Student: What is the target, and where does the binder sit on it?

Tutor: It is a ferritin/DPS domain-containing protein from Bacillota. A 92-residue minibinder lies across several of its helices and adjoining loops, a surface mixing charged, polar and hydrophobic side chains. Every structure and binding outcome here is computed, not measured.

Student: Here is the target: MSLTSKEKSLLQENLNAEYLCIRKYKQYASMASDSKLKQVFTDLANKEQTHADTIKSILSQNNVNTQVLLENYADPQQDFSNMQNNLGLTDAQLLNDALSTEKHISGEYNTSVLESACPKIRKQLQHIQQEEQQHAETLFNEMKSRGWYNLS

And the starting binder: GKFDRVIELLRELASSIRDPDNRRLVERIIELVRSGNFDAVHLGLSVLVLEDVSPRDLKILLEIYEEMRKHVKTFTSTSFRHPRDIVEERIR

This is the structural model for those sequences.
């Protein structure tokens, strides 16, 4: 069964989201001042690379050229050294934005899961969505343990 | 220049924001637009929409985002939290 146009469009957006997350988390790993947070963001970037590779495989197996998508969207391999001194973002701001990002991408995967016609692809996307929820929990716990999450 | 409207909107935002730290962040974003560091611009705006700013300021942020999308690939993705989505959540 080949992918529908809707399925292809959703997977292309999922791949773009993964590329942007990889870039964001590599940037945050560089920008963070706390060494544990540098490692958290590094680990998240690596996990998002695995997700991107899964989406690329699905798209390539269905004759979608993923190199064109990379050229049209943010390049995750771009040099991030220019970020560190120009924005002055705090670790709390990085964590809050990262948590917001994980909430958003989890919602996008929920749509992709529900639109999938192929059981194998659906299970792959369900697994990725579960991992995005785990990413969100990791970020929430870092914020909570530091007193940077408003629980009221 | 093609970013004159963006800089105008950012200056309007800076004059509206009362929190000095958020105002300084806006001023840093202006400098990054001028230097062409659009990945840093996108990150700064992404953080700023989560700060405690007014609904009016969120509308200005949406307009800035839409102007950036006209010219910069970083802003064409629908996968980052779009300022419109954030405005809708905060009005709710």
């Amino acid at each position: 069964m080949s992918l529908t146009s809707k399925e292809k469009s959703l997977l292309q957006e999922n791949l773009n989201a993964e590329y942007l997350c990889i870039r964001k988390y590599k940037q945050y790993a560089s920008m963070a001042s706390d060494s544990k947070l540098k490692q958290v963001f590094t680990d998240l970037a690596n996990k998002e690379q695995t997700h991107a590779d899964t989406i690329k495989s699905i798209l390539s197996q269905n004759n979608v050229n993923t190199q064109v998508l990379l050229e049209n969207y943010a390049d995750p391999q771009q040099d991030f050294s220019n970020m560190q001194n120009n924005l002055g973002l705090t670790d709390a701001q990085l964590l809050n934005d990262a948590l917001s990002t994980e909430k958003h991408i989890s919602g996008e995967y929920n749509t992709s899961v529900l639109e999938s016609a192929c059981p194998k692809i659906r299970k792959q996307l369900q697994h990725i969505q579960q991992e995005e929820q785990q990413h969100a929990e990791t970020l929430f716990n870092e914020m909570k343990s530091r007193g940077w999450y408003n629980l009221s | 220049g093609k970013f004159d409207r963006v800089i105008e909107l950012l200056r309007e935002l800076a004059s509206s924001i009362r929190d000095p730290d958020n105002r300084r962040l806006v001023e840093r974003i202006i400098e990054l637009v001028r230097s062409g560091n659009f990945d840093a611009v996108h990150l700064g705006l992404s953080v700023l929409v989560l700060e405690d700013v007014s609904p009016r300021d969120l509308k200005i942020l949406l307009e800035i985002y839409e102007e950036m999308r006209k010219h910069v690939k970083t802003f064409t993705s629908t996968s980052f939290r779009h300022p419109r989505d954030i405005v809708e959540e905060r009005i709710r």

What does p.Thr78Ala, in the binder's fifth helix, do?

Tutor: Predicted affinity rises. Threonine hydrogen-bonds to target Glu13, while alanine rests against it and uses its backbone to bond with target Glu13 and His104. The smaller side chain may let the backbone approach more closely, although binder Phe80 loses target Lys24. This becomes the template, the best design so far, on which new mutations are made.

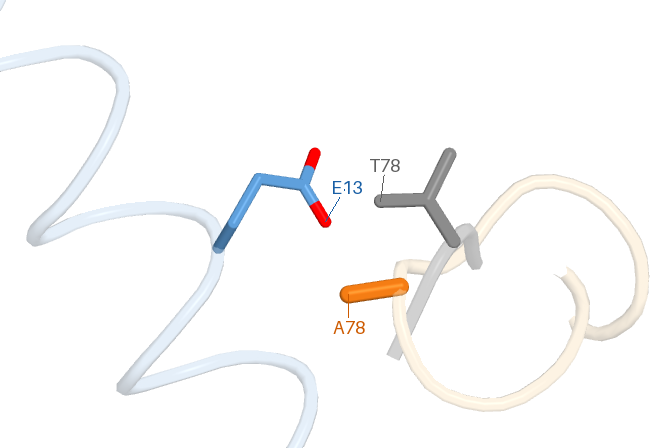
Position of p.Thr78Ala beside target Glu13, with the old side chain gray, the new one orange and the target blue. The close-ups each come from a single predicted structure, whose polar contacts are dashed; the text counts only contacts that most of the models share.

Student: And p.His82Asn, in the same helix?

Tutor: It is inferior by the score, so the template stands. Histidine hydrogen-bonds to target Ser100 and lies against Ser100 and His104. Asparagine, perhaps too short, holds no lasting contact. The binder also shifts, and despite new hydrogen bonds elsewhere, its Asp39 loses a salt bridge to target Arg23.

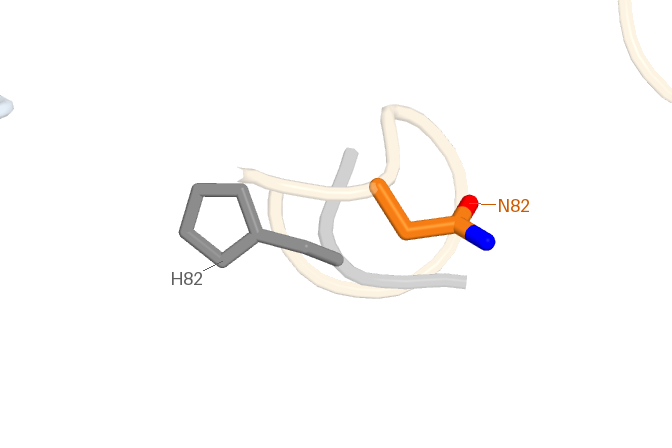
The p.His82Asn mutation, with the old binder laid onto the new pose and no target residue near enough to draw.

Student: What about p.Leu50Ile + p.Lys73Gly, in the third helix and a loop?

Tutor: Predicted affinity falls, and neither is kept. Isoleucine meets target Asn96, Asp97 and Ser100 as leucine does, while glycine gives up a faint touch on target Asn72. Binder Glu51 loses its hydrogen bond to target Gln93. Branching near the helix backbone or a looser loop could be responsible.

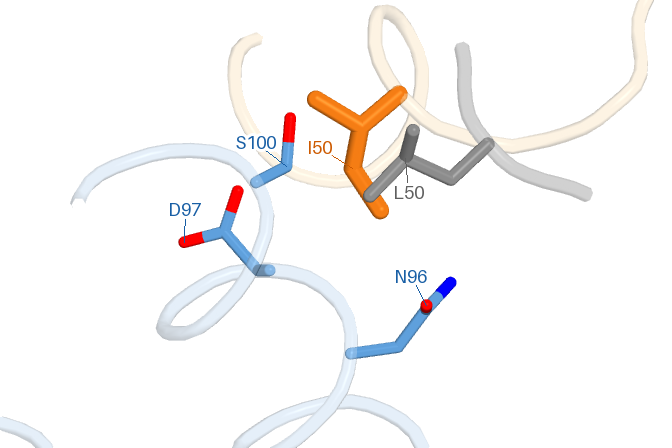
The p.Leu50Ile mutation beside target Asn96, Asp97 and Ser100.

Student: How does p.Asp39Gln + p.Val47Ser + p.His82Gln fare?

Tutor: It is far inferior by the score and is discarded. No reliable bound arrangement emerges. In the template's third helix, Asp39 pairs with target Arg23 and Val47 nestles against target Leu89, Gln93 and Asp97. Removing a charge and a hydrophobic side chain along with the His82 ring plausibly takes away too much support at once.

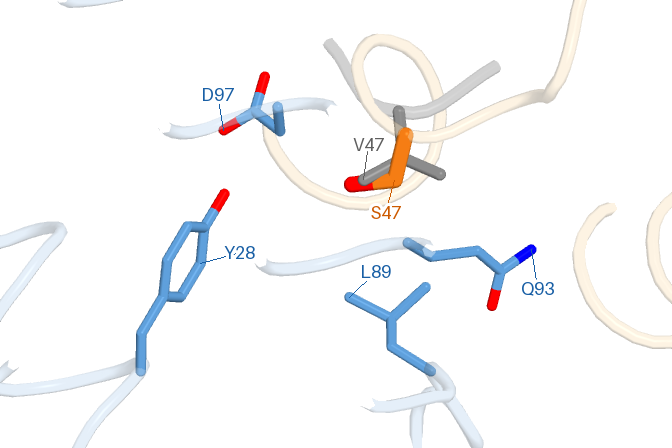
The p.Val47Ser mutation among target Tyr28, Leu89, Gln93 and Asp97.

Student: What comes of p.Glu8Ser + p.Asp39Leu?

Tutor: Predicted affinity rises, and both enter the template. Leucine replaces the salt bridge with packing against target Arg23, whose long side chain offers hydrocarbon surface as well as charge. Binder position 8, in the first helix, has no stable target contact either way, but its contribution cannot be excluded.

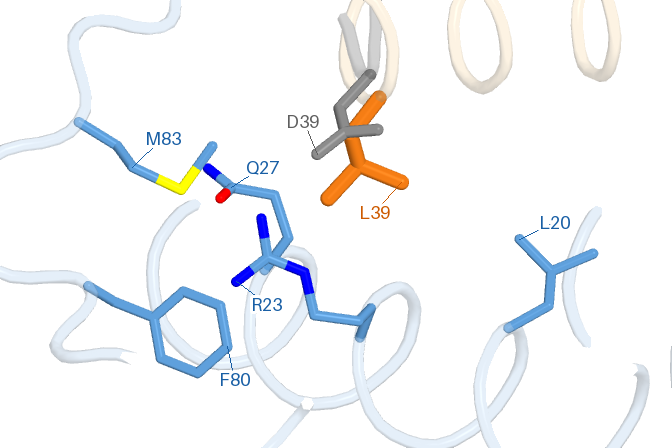
The p.Asp39Leu mutation near target Leu20, Arg23, Gln27, Phe80 and Met83.

Student: And p.Leu50Arg + p.Arg81Met?

Tutor: Predicted affinity falls sharply, so both are dropped. Binder Arg50 gains a salt bridge to target Asp97 and a hydrogen bond to Ser100, but lacks leucine's packing on Asn96 and Ser100. In the binder's fifth helix, Met81 forfeits the salt bridge to target Glu108. The new polar contacts apparently cannot repay those losses.

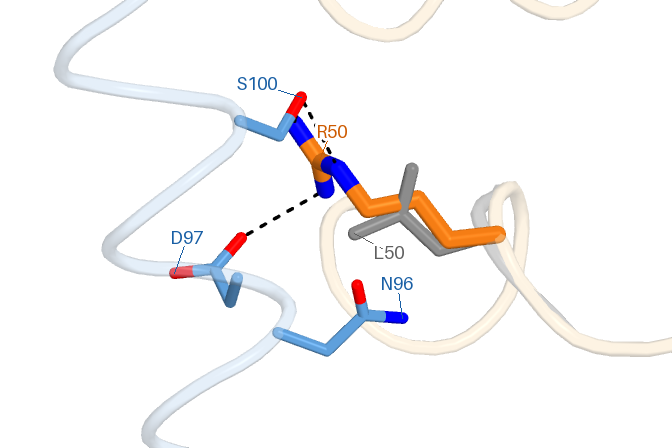
The p.Leu50Arg mutation facing target Asn96, Asp97 and Ser100.

Student: What happens with p.Ser77Leu + p.Ser79Thr, both in the fifth helix?

Tutor: By the score, the pair is inferior, and the serines stay. Leucine reaches target Leu69 and Leu70, where serine only grazes Glu13. Threonine trades a hydrogen bond with target Tyr73 for bonds to Glu13 and packing on Ala17. However, binder His42, Leu43 and His82 each lose some packing, suggesting that the local gains disturb the fit elsewhere.

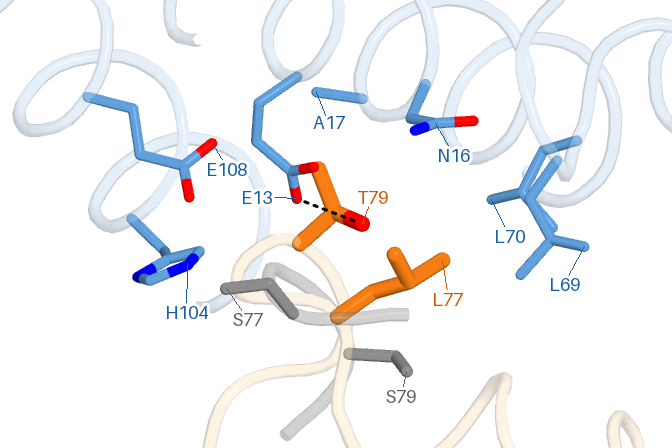
The mutations p.Ser77Leu + p.Ser79Thr, with target residues including Glu13, Ala17, Leu69 and Leu70.

Student: What does p.Tyr65Ala do in the fourth helix?

Tutor: Predicted affinity falls steeply, and tyrosine is retained. Neither residue holds a target contact. Binder His82 loses a hydrogen bond to target Ser100 while binder Ala78 gains one to target His104, which hardly explains so large a fall. The aromatic ring may support the binder's own fold.

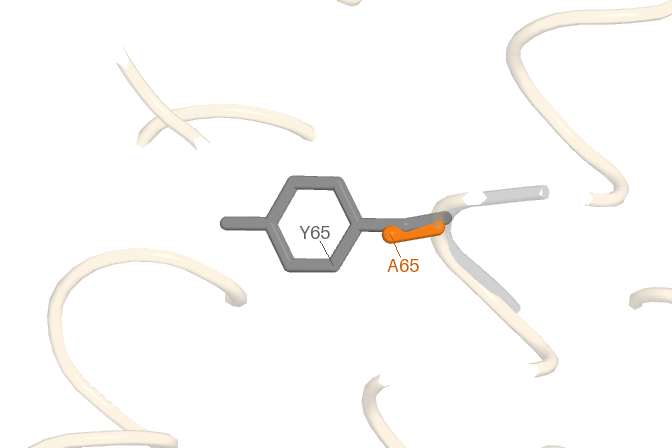
The p.Tyr65Ala mutation, with no target residue close enough to show.

Student: How about p.Leu39Asp + p.His42Thr + p.Pro83Ile?

Tutor: This combination is superior by the score and becomes the template. The restored Asp39 bridges to target Arg23, hydrogen-bonds to target Gln78 and leans on target Phe80. In the third helix, Thr42 gives up histidine's contact with target Leu20, while binder Ser46 gains a hydrogen bond to target Lys24. Position 83 has no steady target contact before or after, but replacing proline could stabilize the fifth helix. This round cannot show that aspartate alone beats leucine.

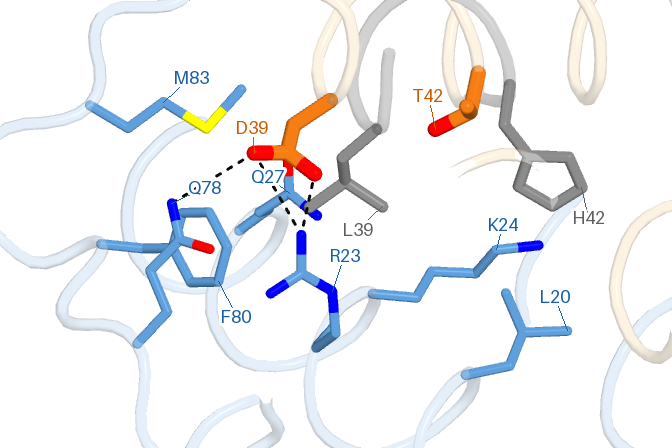
The mutations p.Leu39Asp + p.His42Thr, with target residues including Leu20, Arg23, Lys24, Gln78 and Phe80.

Student: What follows from p.Ala78Gln?

Tutor: Predicted affinity is about level, and the template keeps alanine. Alanine sits against target Asn16, Ala17 and Leu20, whereas glutamine meets Ala17 and Glu108 and bonds through its backbone to His104. Neighboring binder residues lose some packing, so gains and losses may cancel.

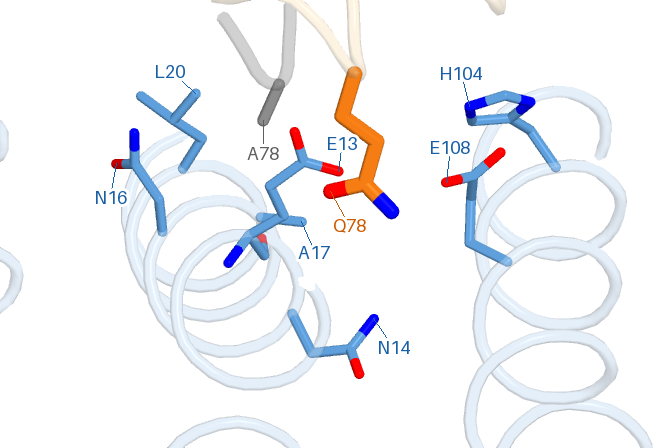
The p.Ala78Gln mutation, with target residues including Asn16, Ala17, Leu20, His104 and Glu108.

Student: And p.Leu50Thr + p.Thr74Trp?

Tutor: That design is inferior by the score and is set aside. Binder Thr50 offers a hydrogen bond to target Asn96 in place of leucine's broader packing. In the binder's loop, Trp74 settles against target Tyr73 and Ala74, where threonine only brushes Arg23 and Ala74. Losing leucine may be the cost, though tryptophan could share the blame.

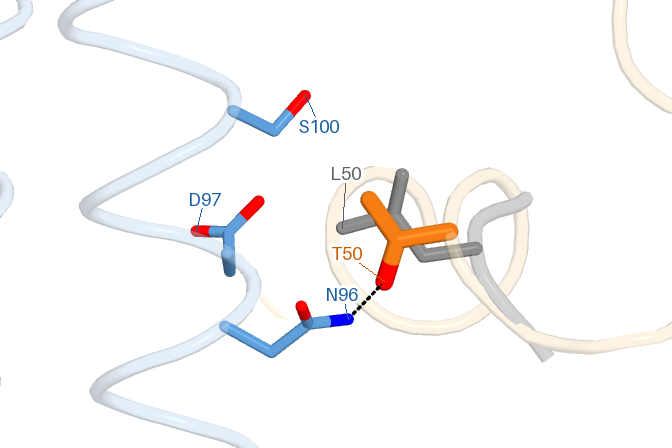
The p.Leu50Thr mutation next to target Asn96, Asp97 and Ser100.

Student: What about p.Thr76Ser, in that loop?

Tutor: The score is essentially unchanged, and so the template stays. Both residues only skim target Asn16, and a faint contact with target Ala74 disappears as binder Lys73 gains packing on target Tyr73. Threonine's methyl group seems to matter little.

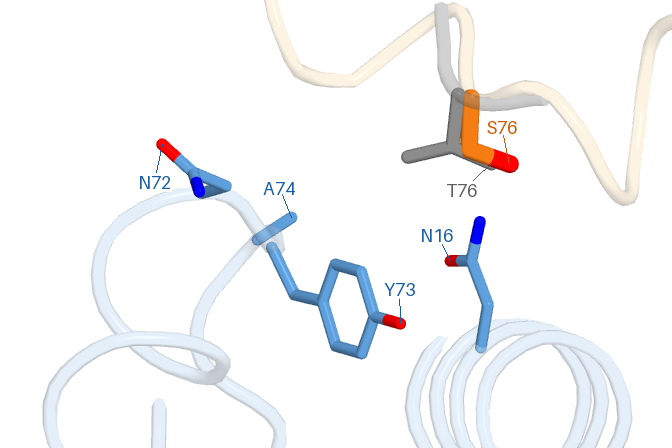
The p.Thr76Ser mutation near target Asn16, Asn72, Tyr73 and Ala74.

Student: How does p.Asp39Thr + p.Val47Lys + p.Thr74Leu turn out?

Tutor: Predicted affinity falls a long way, and none is adopted. The binder has no dependable placement, so new contacts cannot be read. Threonine cannot form the salt bridge to target Arg23, and lysine puts a long, charged chain where valine fits beside target Leu89. Either seems a likelier cause than the lightly engaged position 74.

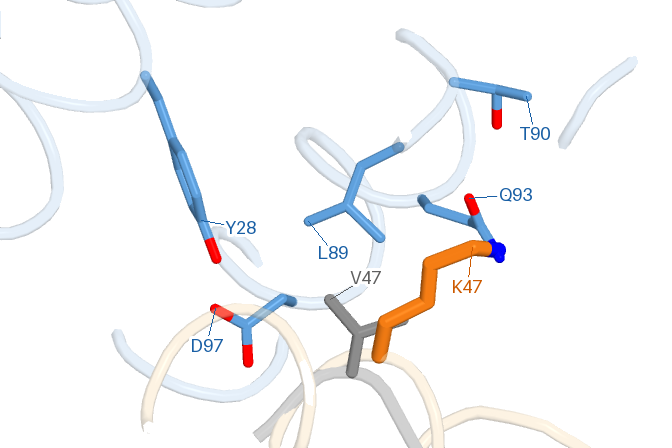
The p.Val47Lys mutation, laid onto the earlier pose, with target Tyr28, Leu89, Thr90, Gln93 and Asp97.

Student: What is the result of p.Thr74Trp + p.Ser79Phe?

Tutor: It scores as inferior to the template, which stays. Tryptophan replaces glancing contacts with packing on target Leu20, Tyr73 and Ala74, and phenylalanine meets Leu20 as serine does. Binder Ala78 loses its packing on target Asn16 and Leu20, so the large rings may crowd out an existing fit.

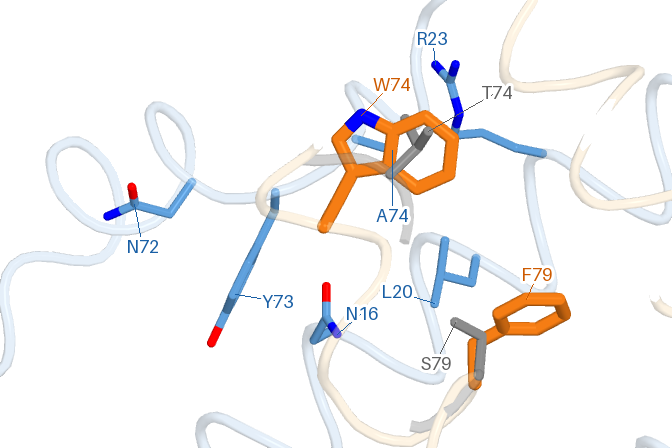
The mutations p.Thr74Trp + p.Ser79Phe, with the old binder laid onto the new pose, near target residues including Leu20, Tyr73 and Ala74.

Student: And p.Arg28Thr + p.His82Thr?

Tutor: Predicted affinity falls, so neither is carried forward. In the binder's second helix, Thr28 still touches target Leu87 but lacks arginine's hydrogen bond to its backbone. Binder Thr82 keeps target His104 but loses the bonds to Ser100 and the packing on Ser100 and Thr101. Both threonines probably lack the reach.

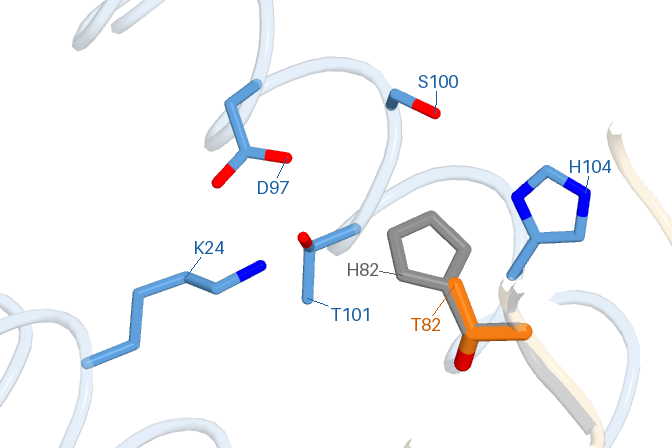
The p.His82Thr mutation with target Lys24, Asp97, Ser100, Thr101 and His104.

Student: What do the loop mutations p.Asp19Asn + p.Asn37Glu + p.Lys73Pro do?

Tutor: Predicted affinity holds roughly steady, leaving the template as it is. Binder position 19 has no lasting target contact either way. Positions 37 and 73 lose only marginal touches, on target Asn86 and Leu70 through Tyr73 respectively, which presumably contribute little.

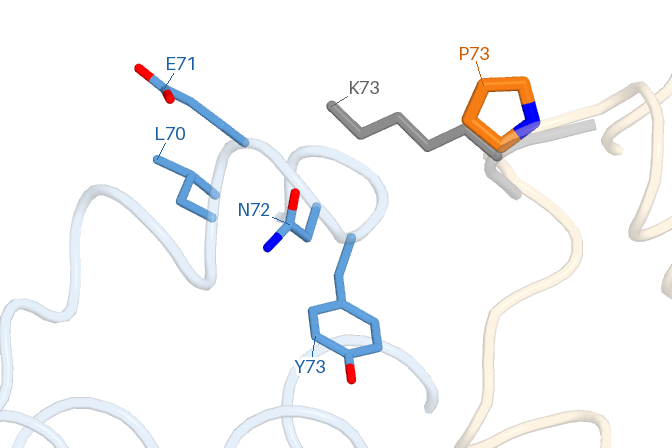
The p.Lys73Pro mutation beside target Leu70, Glu71, Asn72 and Tyr73.

Student: Which design is best overall?

Tutor: The one carrying p.Glu8Ser + p.His42Thr + p.Thr78Ala + p.Pro83Ile, with position 39 back at aspartate. It is far superior to the start by the score, and its interface is confidently predicted. Its sequence is: GKFDRVISLLRELASSIRDPDNRRLVERIIELVRSGNFDAVTLGLSVLVLEDVSPRDLKILLEIYEEMRKHVKTFTSASFRHIRDIVEERIR

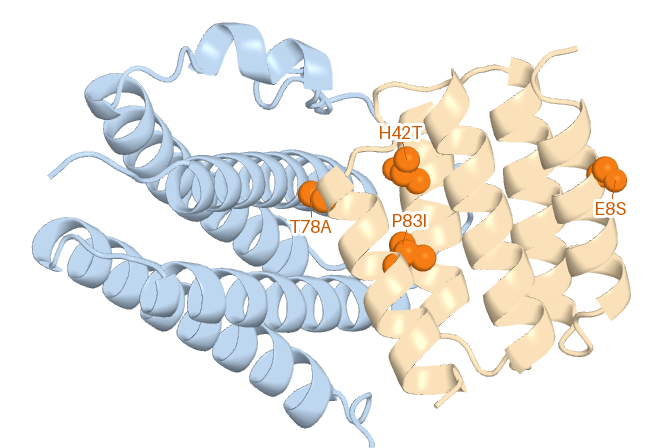
The whole final complex, with the target pale blue, the binder pale orange and side chains that differ from the start as orange spheres.

Student: So what does this target want from a binder?

Tutor: The predictions favor a hydrophobic center: binder Leu25 and Leu32 on the target loop around Leu87, Leu43 against target Tyr28 and Met31, Val47 beside target Leu89, and Leu50 across target Asn96, Asp97 and Ser100. Around it they favor polar groups with enough reach, most clearly His82 at target Ser100 and His104, and probably Arg28 at the target Leu87 backbone and Arg81 at target Glu108. Binder position 39 can meet target Arg23 with aspartate or leucine, and position 78 prefers alanine to threonine, with glutamine about equal to alanine.

They disfavor removing binder Tyr65, although it lies outside the interface. They also disfavor designs with polar or charged residues at binder positions 47 and 50, or added bulk at 74, 77 and 79, though those lessons come from combined mutations. New contacts often fail to raise predicted affinity when established ones are lost.